# Side-chain replacements in a minibinder against a Roadblock/LAMTOR2 domain

The target was a Roadblock/LAMTOR2 domain-containing protein from Nitrospirota. Its binding site comprised an exposed strand edge, the neighboring helices and a connecting loop. All structures and effects described here were predicted, and none was measured.

Target sequence: MIQKIVEDLVTSVRGGQAAIFIDGDGESIAHTGSTIVDLKLIGAWKEIHFDQIKEITERLSLGKVHAVLFSQDEGNVLVAPVAEEYCLMLFISSLADVREAMVNIERATMQLKRDIDE

Starting binder, 65 residues: GENIIRIFFRTPNGLYAIELYFDEDDEERVARFYDVGDEDEEFDFDEETEELLEALLESLDRDAQ

In silico complex, binder last:
Amino acid sequence: MIQKIVEDLVTSVRGGQAAIFIDGDGESIAHTGSTIVDLKLIGAWKEIHFDQIKEITERLSLGKVHAVLFSQDEGNVLVAPVAEEYCLMLFISSLADVREAMVNIERATMQLKRDIDE
Amino acid sequence: GENIIRIFFRTPNGLYAIELYFDEDDEERVARFYDVGDEDEEFDFDEETEELLEALLESLDRDAQ
């Protein structure tokens, strides 16, 4: 169930390349599309960047962050929290549609939350 | 500019964007913050938020190495 949700996320987004679902200790629960070592290394940086965005949005009183897309020339990384202590990341080519990516990762986080809660 | 970094983030309030680029005329990095659904309205940053953005920029540059 969890592995399929992560795999389906990658195929549901135009330009989807890889994804990783991480627990509260930073360990991979599921991943696809690249080596776990590469995904965990990049993921560690994006967890730091996500926390920095969260701090900014809290200061600006913008509400809880549902998802963040870091869009750079070399590629895009979309990060979303799951059930407070987990994190889902999707790696996308530079041609990503922001709204499409947000819809799909948020759907995946809801699916993952149901599986974890069971 | 040629090196634009865009950060989109979604909250219950909406979809926002922070754009980071180098202003060649002033030779400095510039940050724009706006609601994607209302691009005519940009947000100003206070000094503390600017410091957080600078830290984020440094972190993003380090990762890009």

The binder's first strand paired with the target strand spanning H66 to S71, while its helix lay along the target helix from W45 to R59. Each step was built on and compared with the current lead, initially this starting design. Residues belong to the binder unless marked as the target's.

## Step 1: F45->N

Loop residue F45 only grazed target L60. Its replacement gave a predicted loss of affinity. N45 held no steady contact, and the first strand slid by two residues: I4 took over the pairing with target S71, and R6 paired with target L69. With so little direct contact at stake, F45 may have mattered by supporting the binder's fold.

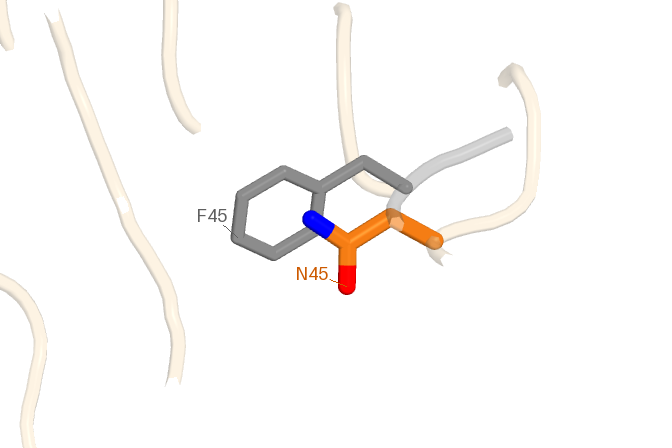
F45->N with the old binder laid onto the new pose, the old side chain in gray and the new in orange; target residues, elsewhere blue, are too distant to be drawn. Throughout, dashed lines are the polar contacts of just the one model drawn; only those that persist from model to model count as bonds in the text.

## Step 2: R10->E + I18->T + V36->A

Strand residue R10 paired with target H66 and A67, packed against target M102 and formed a salt bridge with target E106. I18 and V36 lightly touched target I53 and R99, respectively. The change was predicted to hurt binding. The strand slid, E10 hydrogen-bonded to target K64 and H66, and T18 lost contact. Charge reversal near target E106 was a plausible cause, though it was not isolated.

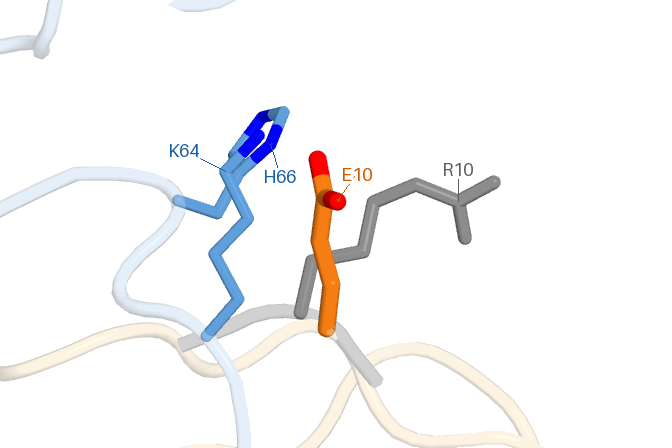
R10->E with target K64 and H66, the old binder laid onto the new pose.

## Step 3: F8->Y + R62->E + D63->E

Strand residue F8 paired with target L69 and packed against it and target V98. In the helix, R62 and D63 contacted target W45, and D63 also engaged target H49 and K46. Per the model, recognition probably stayed intact. Y8 moved to target A67 and M102, E62 lost contact, and E63 hydrogen-bonded to target H49. The strand slid here too, so sliding alone did not imply a penalty.

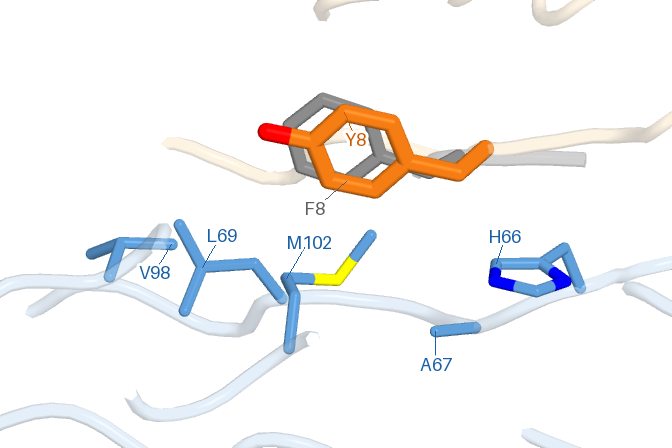
F8->Y with target H66, A67, L69, V98 and M102, the old binder laid onto the new pose.

## Step 4: L52->W

Helix residue L52 packed against target E55 and I56. The variant showed predicted affinity parity. The strand slid, and W52 retained only target I56, suggesting room for a larger hydrophobic group but no reward for it.

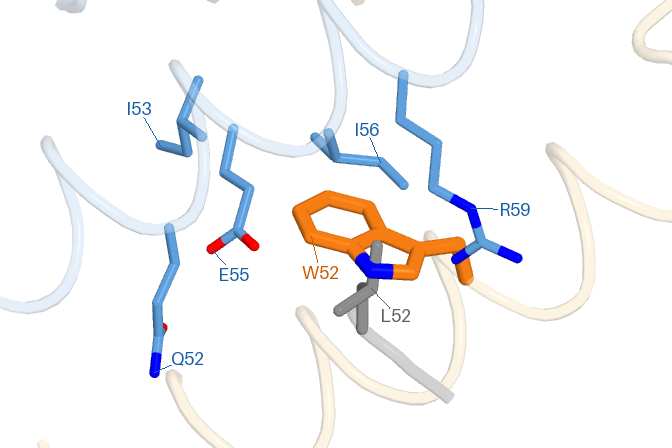
L52->W with target Q52, I53, E55, I56 and R59.

## Step 5: E48->L

Helix residue E48 lay against target R59 and formed a salt bridge with it. The change was predicted to weaken binding. The pose shifted and L48 made no stable contact, probably because leucine could not supply the complementary charge.

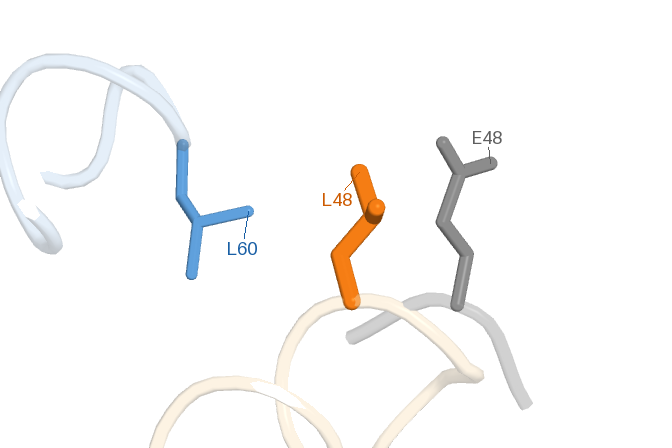
E48->L with target L60, the old binder laid onto the new pose.

## Step 6: R6->H + F8->Y + R10->S

These strand residues paired with target S71, L69 and H66/A67, respectively, and R10 also bridged to target E106. Per the model, the replacements probably impaired recognition. H6 lost its backbone bond, Y8 kept only packing against target L69, and S10 engaged only target H66. Weaker strand pairing and the missing salt bridge could each have contributed.

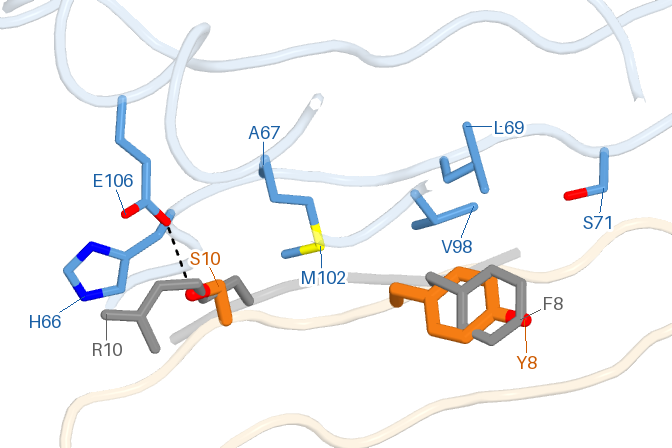
R10->S and F8->Y with target H66, A67, L69, S71, V98, M102 and E106.

## Step 7: T49->V

Helix residue T49 hydrogen-bonded to target R59. Predicted affinity fell. The strand slid, and V49 packed against target L60 instead. Valine resembles threonine in shape but lacks its hydroxyl, which pointed to the hydrogen bond as the useful feature.

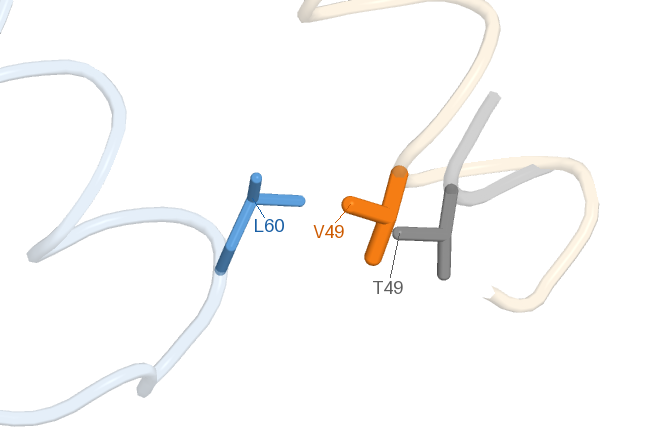
T49->V with target L60, the old binder laid onto the new pose.

## Step 8: L60->N

Helix residue L60 rested against target H49. The change was neutral for predicted binding. The strand slid, while N60 kept the histidine contact and added a hydrogen bond to it, perhaps offsetting its lower hydrophobicity.

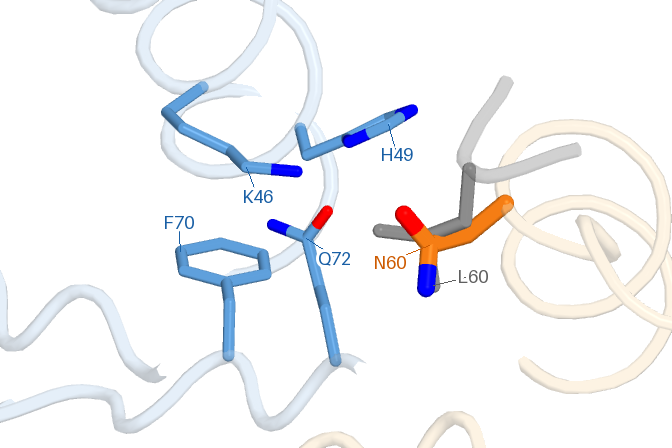
L60->N with target K46, H49, F70 and Q72.

## Step 9: F8->I

F8 covered target L69 and V98. Per the model, isoleucine probably impaired recognition. The strand slid, placing I8 against target H66 and M102. Tyrosine had been tolerated with a similar slide in step 3, albeit alongside other edits, so an aromatic ring may suit this surface better.

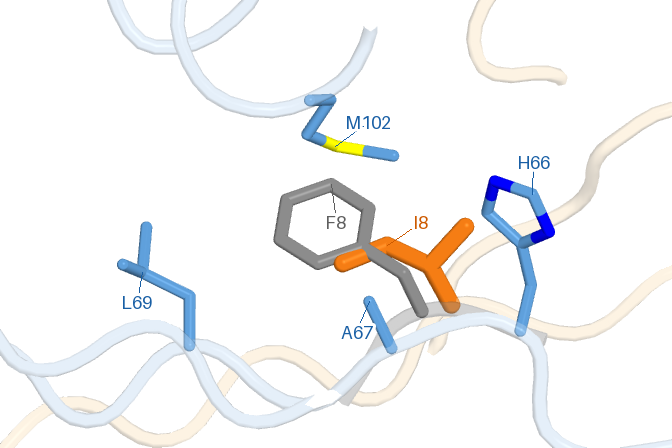
F8->I with target H66, A67, L69 and M102, the old binder laid onto the new pose.

## Step 10: R6->K + I7->L + E48->D

R6 paired with target S71, I7 packed against target I53 and F70, and E48 bridged to target R59. The variant gave a predicted affinity loss. K6 preserved the pairing, but L7 lost target I53 and the shorter D48 scarcely reached the arginine. These conservative replacements may have failed on shape or reach.

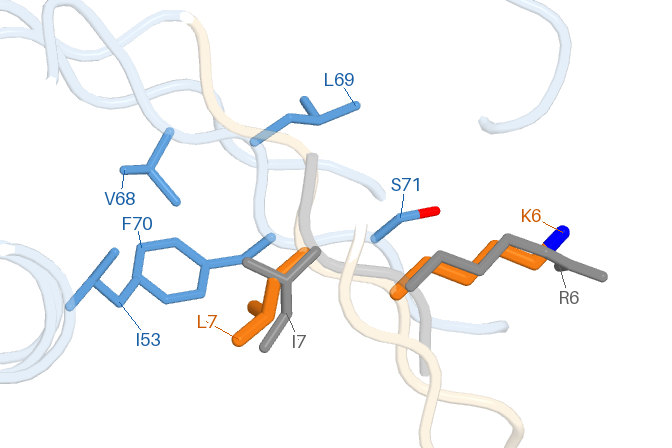
I7->L and R6->K with target I53, V68, L69, F70 and S71.

## Step 11: I18->W

I18, in the second strand, made marginal contact with target I53. The change was predicted to hurt binding severely. No reliable complex was obtained, leaving the cause uncertain, although tryptophan may have crowded the binder's core or the interface.

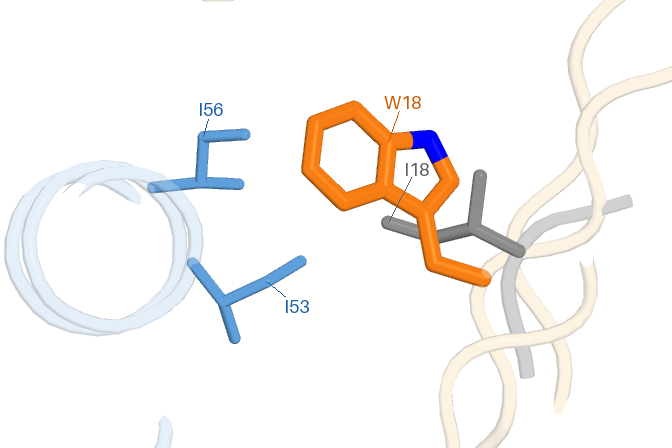
I18->W with target I53 and I56, the variant laid onto the earlier design's pose.

## Step 12: L15->I + D46->Y + L52->G

Second-strand residue L15 packed against target V98 and R99, loop residue D46 bridged to target R59, and L52 contacted target E55 and I56. Per the model, recognition was probably greatly impaired. The binder could not be placed with confidence. Glycine removes packing and tends to destabilize helices, but its share of the loss was unresolved.

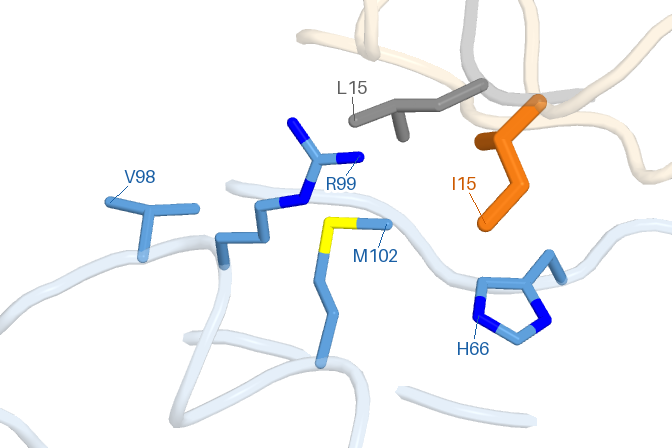
L15->I with target H66, V98, R99 and M102.

## Step 13: R6->Y + E48->L + R62->Y

The original residues engaged target S71, R59 and W45, respectively. Predicted affinity declined. The binder adopted a different pose, with Y6 paired to target L69, L48 disengaged and Y62 brushing target H49. E48->L had been unfavorable alone and might have sufficed to explain the result.

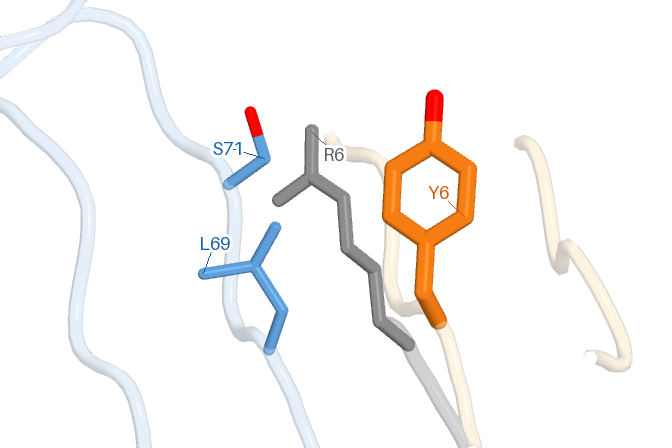
R6->Y with target L69 and S71, the old binder laid onto the new pose.

## Step 14: E2->L + D46->E + R62->L

Near the N-terminus, E2 grazed target D73, while D46 bridged to target R59 and R62 lay on target W45. The change was about neutral for predicted binding. In a shifted pose, L2 packed against target F70, and E46 and L62 lost steady contact. The lost interactions were either dispensable or offset by new ones at the N-terminus.

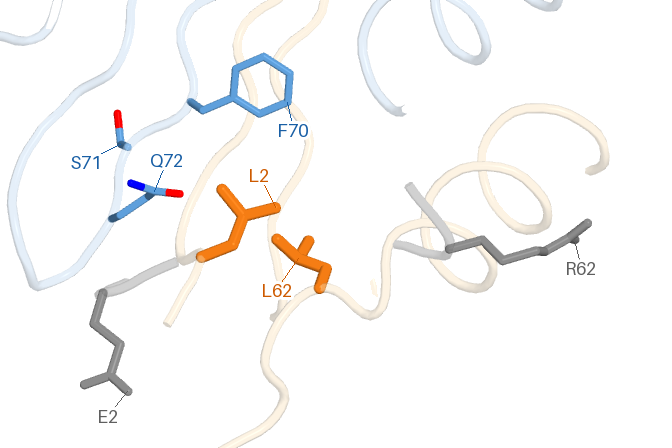
E2->L and R62->L with target F70, S71 and Q72, the old binder laid onto the new pose.

## Step 15: E2->A

E2 lay at the fringe of the site, beside target D73. Per the model, alanine probably left recognition intact. The strand slid and A2 only skimmed target S71 to D73, consistent with a minor role for this position.

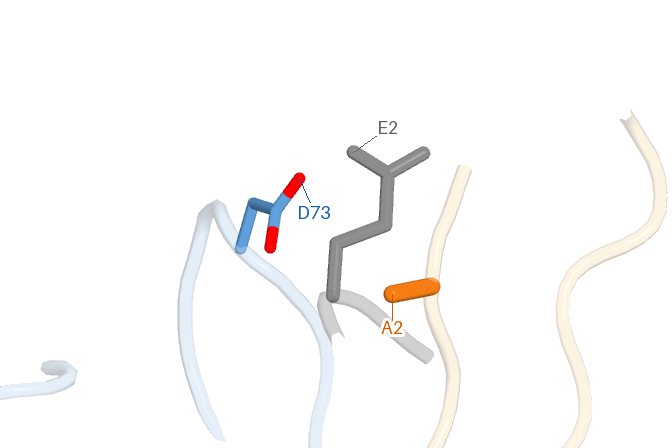
E2->A with target D73, the old binder laid onto the new pose.

## Step 16: E2->D + D46->W + E48->V

E2 was peripheral, whereas D46 and E48 both bridged to target R59. The variant gave a predicted affinity loss. The strand slid, D2 remained marginal, W46 made no steady contact and V48 packed against target L62. Removing both acidic partners of the arginine was the likeliest cause.

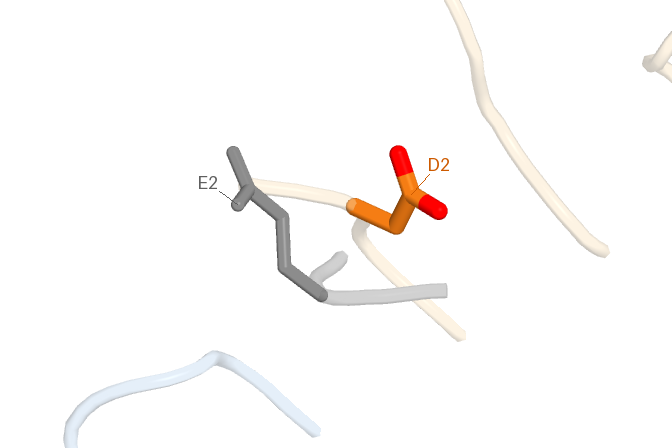
E2->D with the old binder laid onto the new pose and no target residue near enough to be drawn.

## Step 17: F9->I

Strand residue F9 packed among target I53, T57, L62 and V68. The change was predicted to help binding, and the variant became the current lead. I9 contacted target I53, V65 and V68. N13 and F43 gained contact with target L62, and F33 with target I56, while F8 and L15 lost target V98. The smaller, strand-favoring isoleucine may have let the surrounding residues settle closer to this hydrophobic patch.

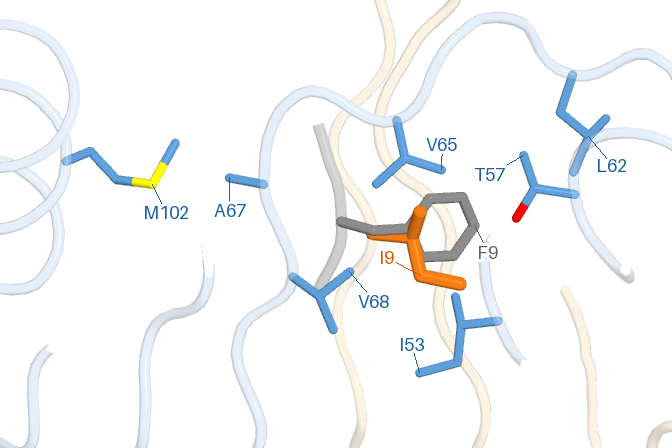
F9->I with target I53, T57, L62, V65, A67, V68 and M102.

## Step 18: L60->I

In the lead carrying I9, L60 packed against target H49. Per the model, the replacement probably left recognition unchanged, and it was not retained. I60 made the same contact. Together with step 8, this suggested a permissive position.

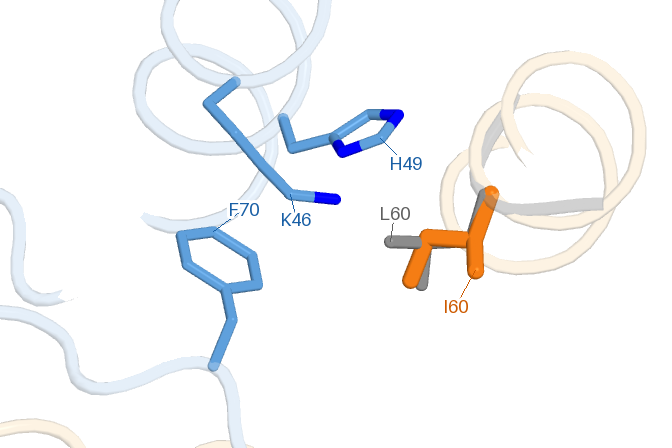
L60->I with target K46, H49 and F70.

## Step 19: P12->D + L15->F + D63->E

In the current lead, loop residue P12 touched target H66, L15 had no steady contact, and D63 engaged target W45, H49 and K46. The variant gave a predicted affinity gain and became the current lead. D12 formed a backbone hydrogen bond with target K64 and a hydrogen bond to target H66. F15 reached target M102, and E63 preserved the earlier contacts. Aspartate has the backbone NH that proline lacks, which may have extended the strand pairing, but no replacement was tested alone.

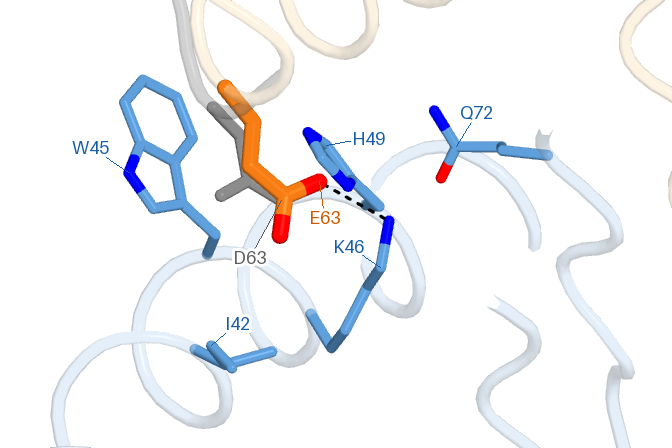
D63->E with target I42, W45, K46, H49 and Q72.

## The resulting design

The best design carried F9->I + P12->D + L15->F + D63->E. It was predicted to bind far better than the starting design, with a confidently modelled interface.

Final sequence: GENIIRIFIRTDNGFYAIELYFDEDDEERVARFYDVGDEDEEFDFDEETEELLEALLESLDREAQ

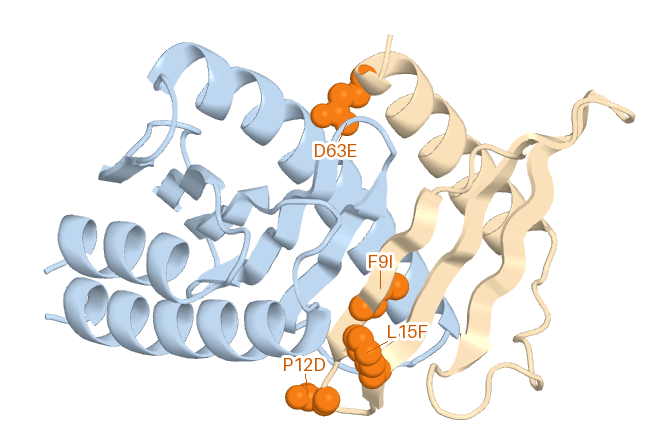
The final complex, with the target in pale blue, the binder in pale orange and side chains that differ from the start as orange spheres.

## What the target wants from a binder

The predictions favored a binder strand, positions 6 to 12, paired along the target edge from S71 to K64. Its best side chains were isoleucine at 7 and 9 against the hydrophobic face around target I53, an aromatic ring at 8 over target L69, and arginine at 10 opposite target E106. D12 near target K64 and H66, and F15 on target M102, were favored as part of a set with E63.

Along the binder helix, the predictions favored glutamate at 48 and a hydroxyl at 49 for target R59. The best design also kept hydrophobic residues at 52, 53 and 56 against the target helix, and an acid at 63 beside target K46. Positions 2, 60 and 62 appeared tolerant.

The single replacements to avoid were tryptophan at 18, asparagine at 45, isoleucine at 8, leucine at 48 and valine at 49. Glycine at 52 and removal of R10 were also suspect, although both were tested only in combinations.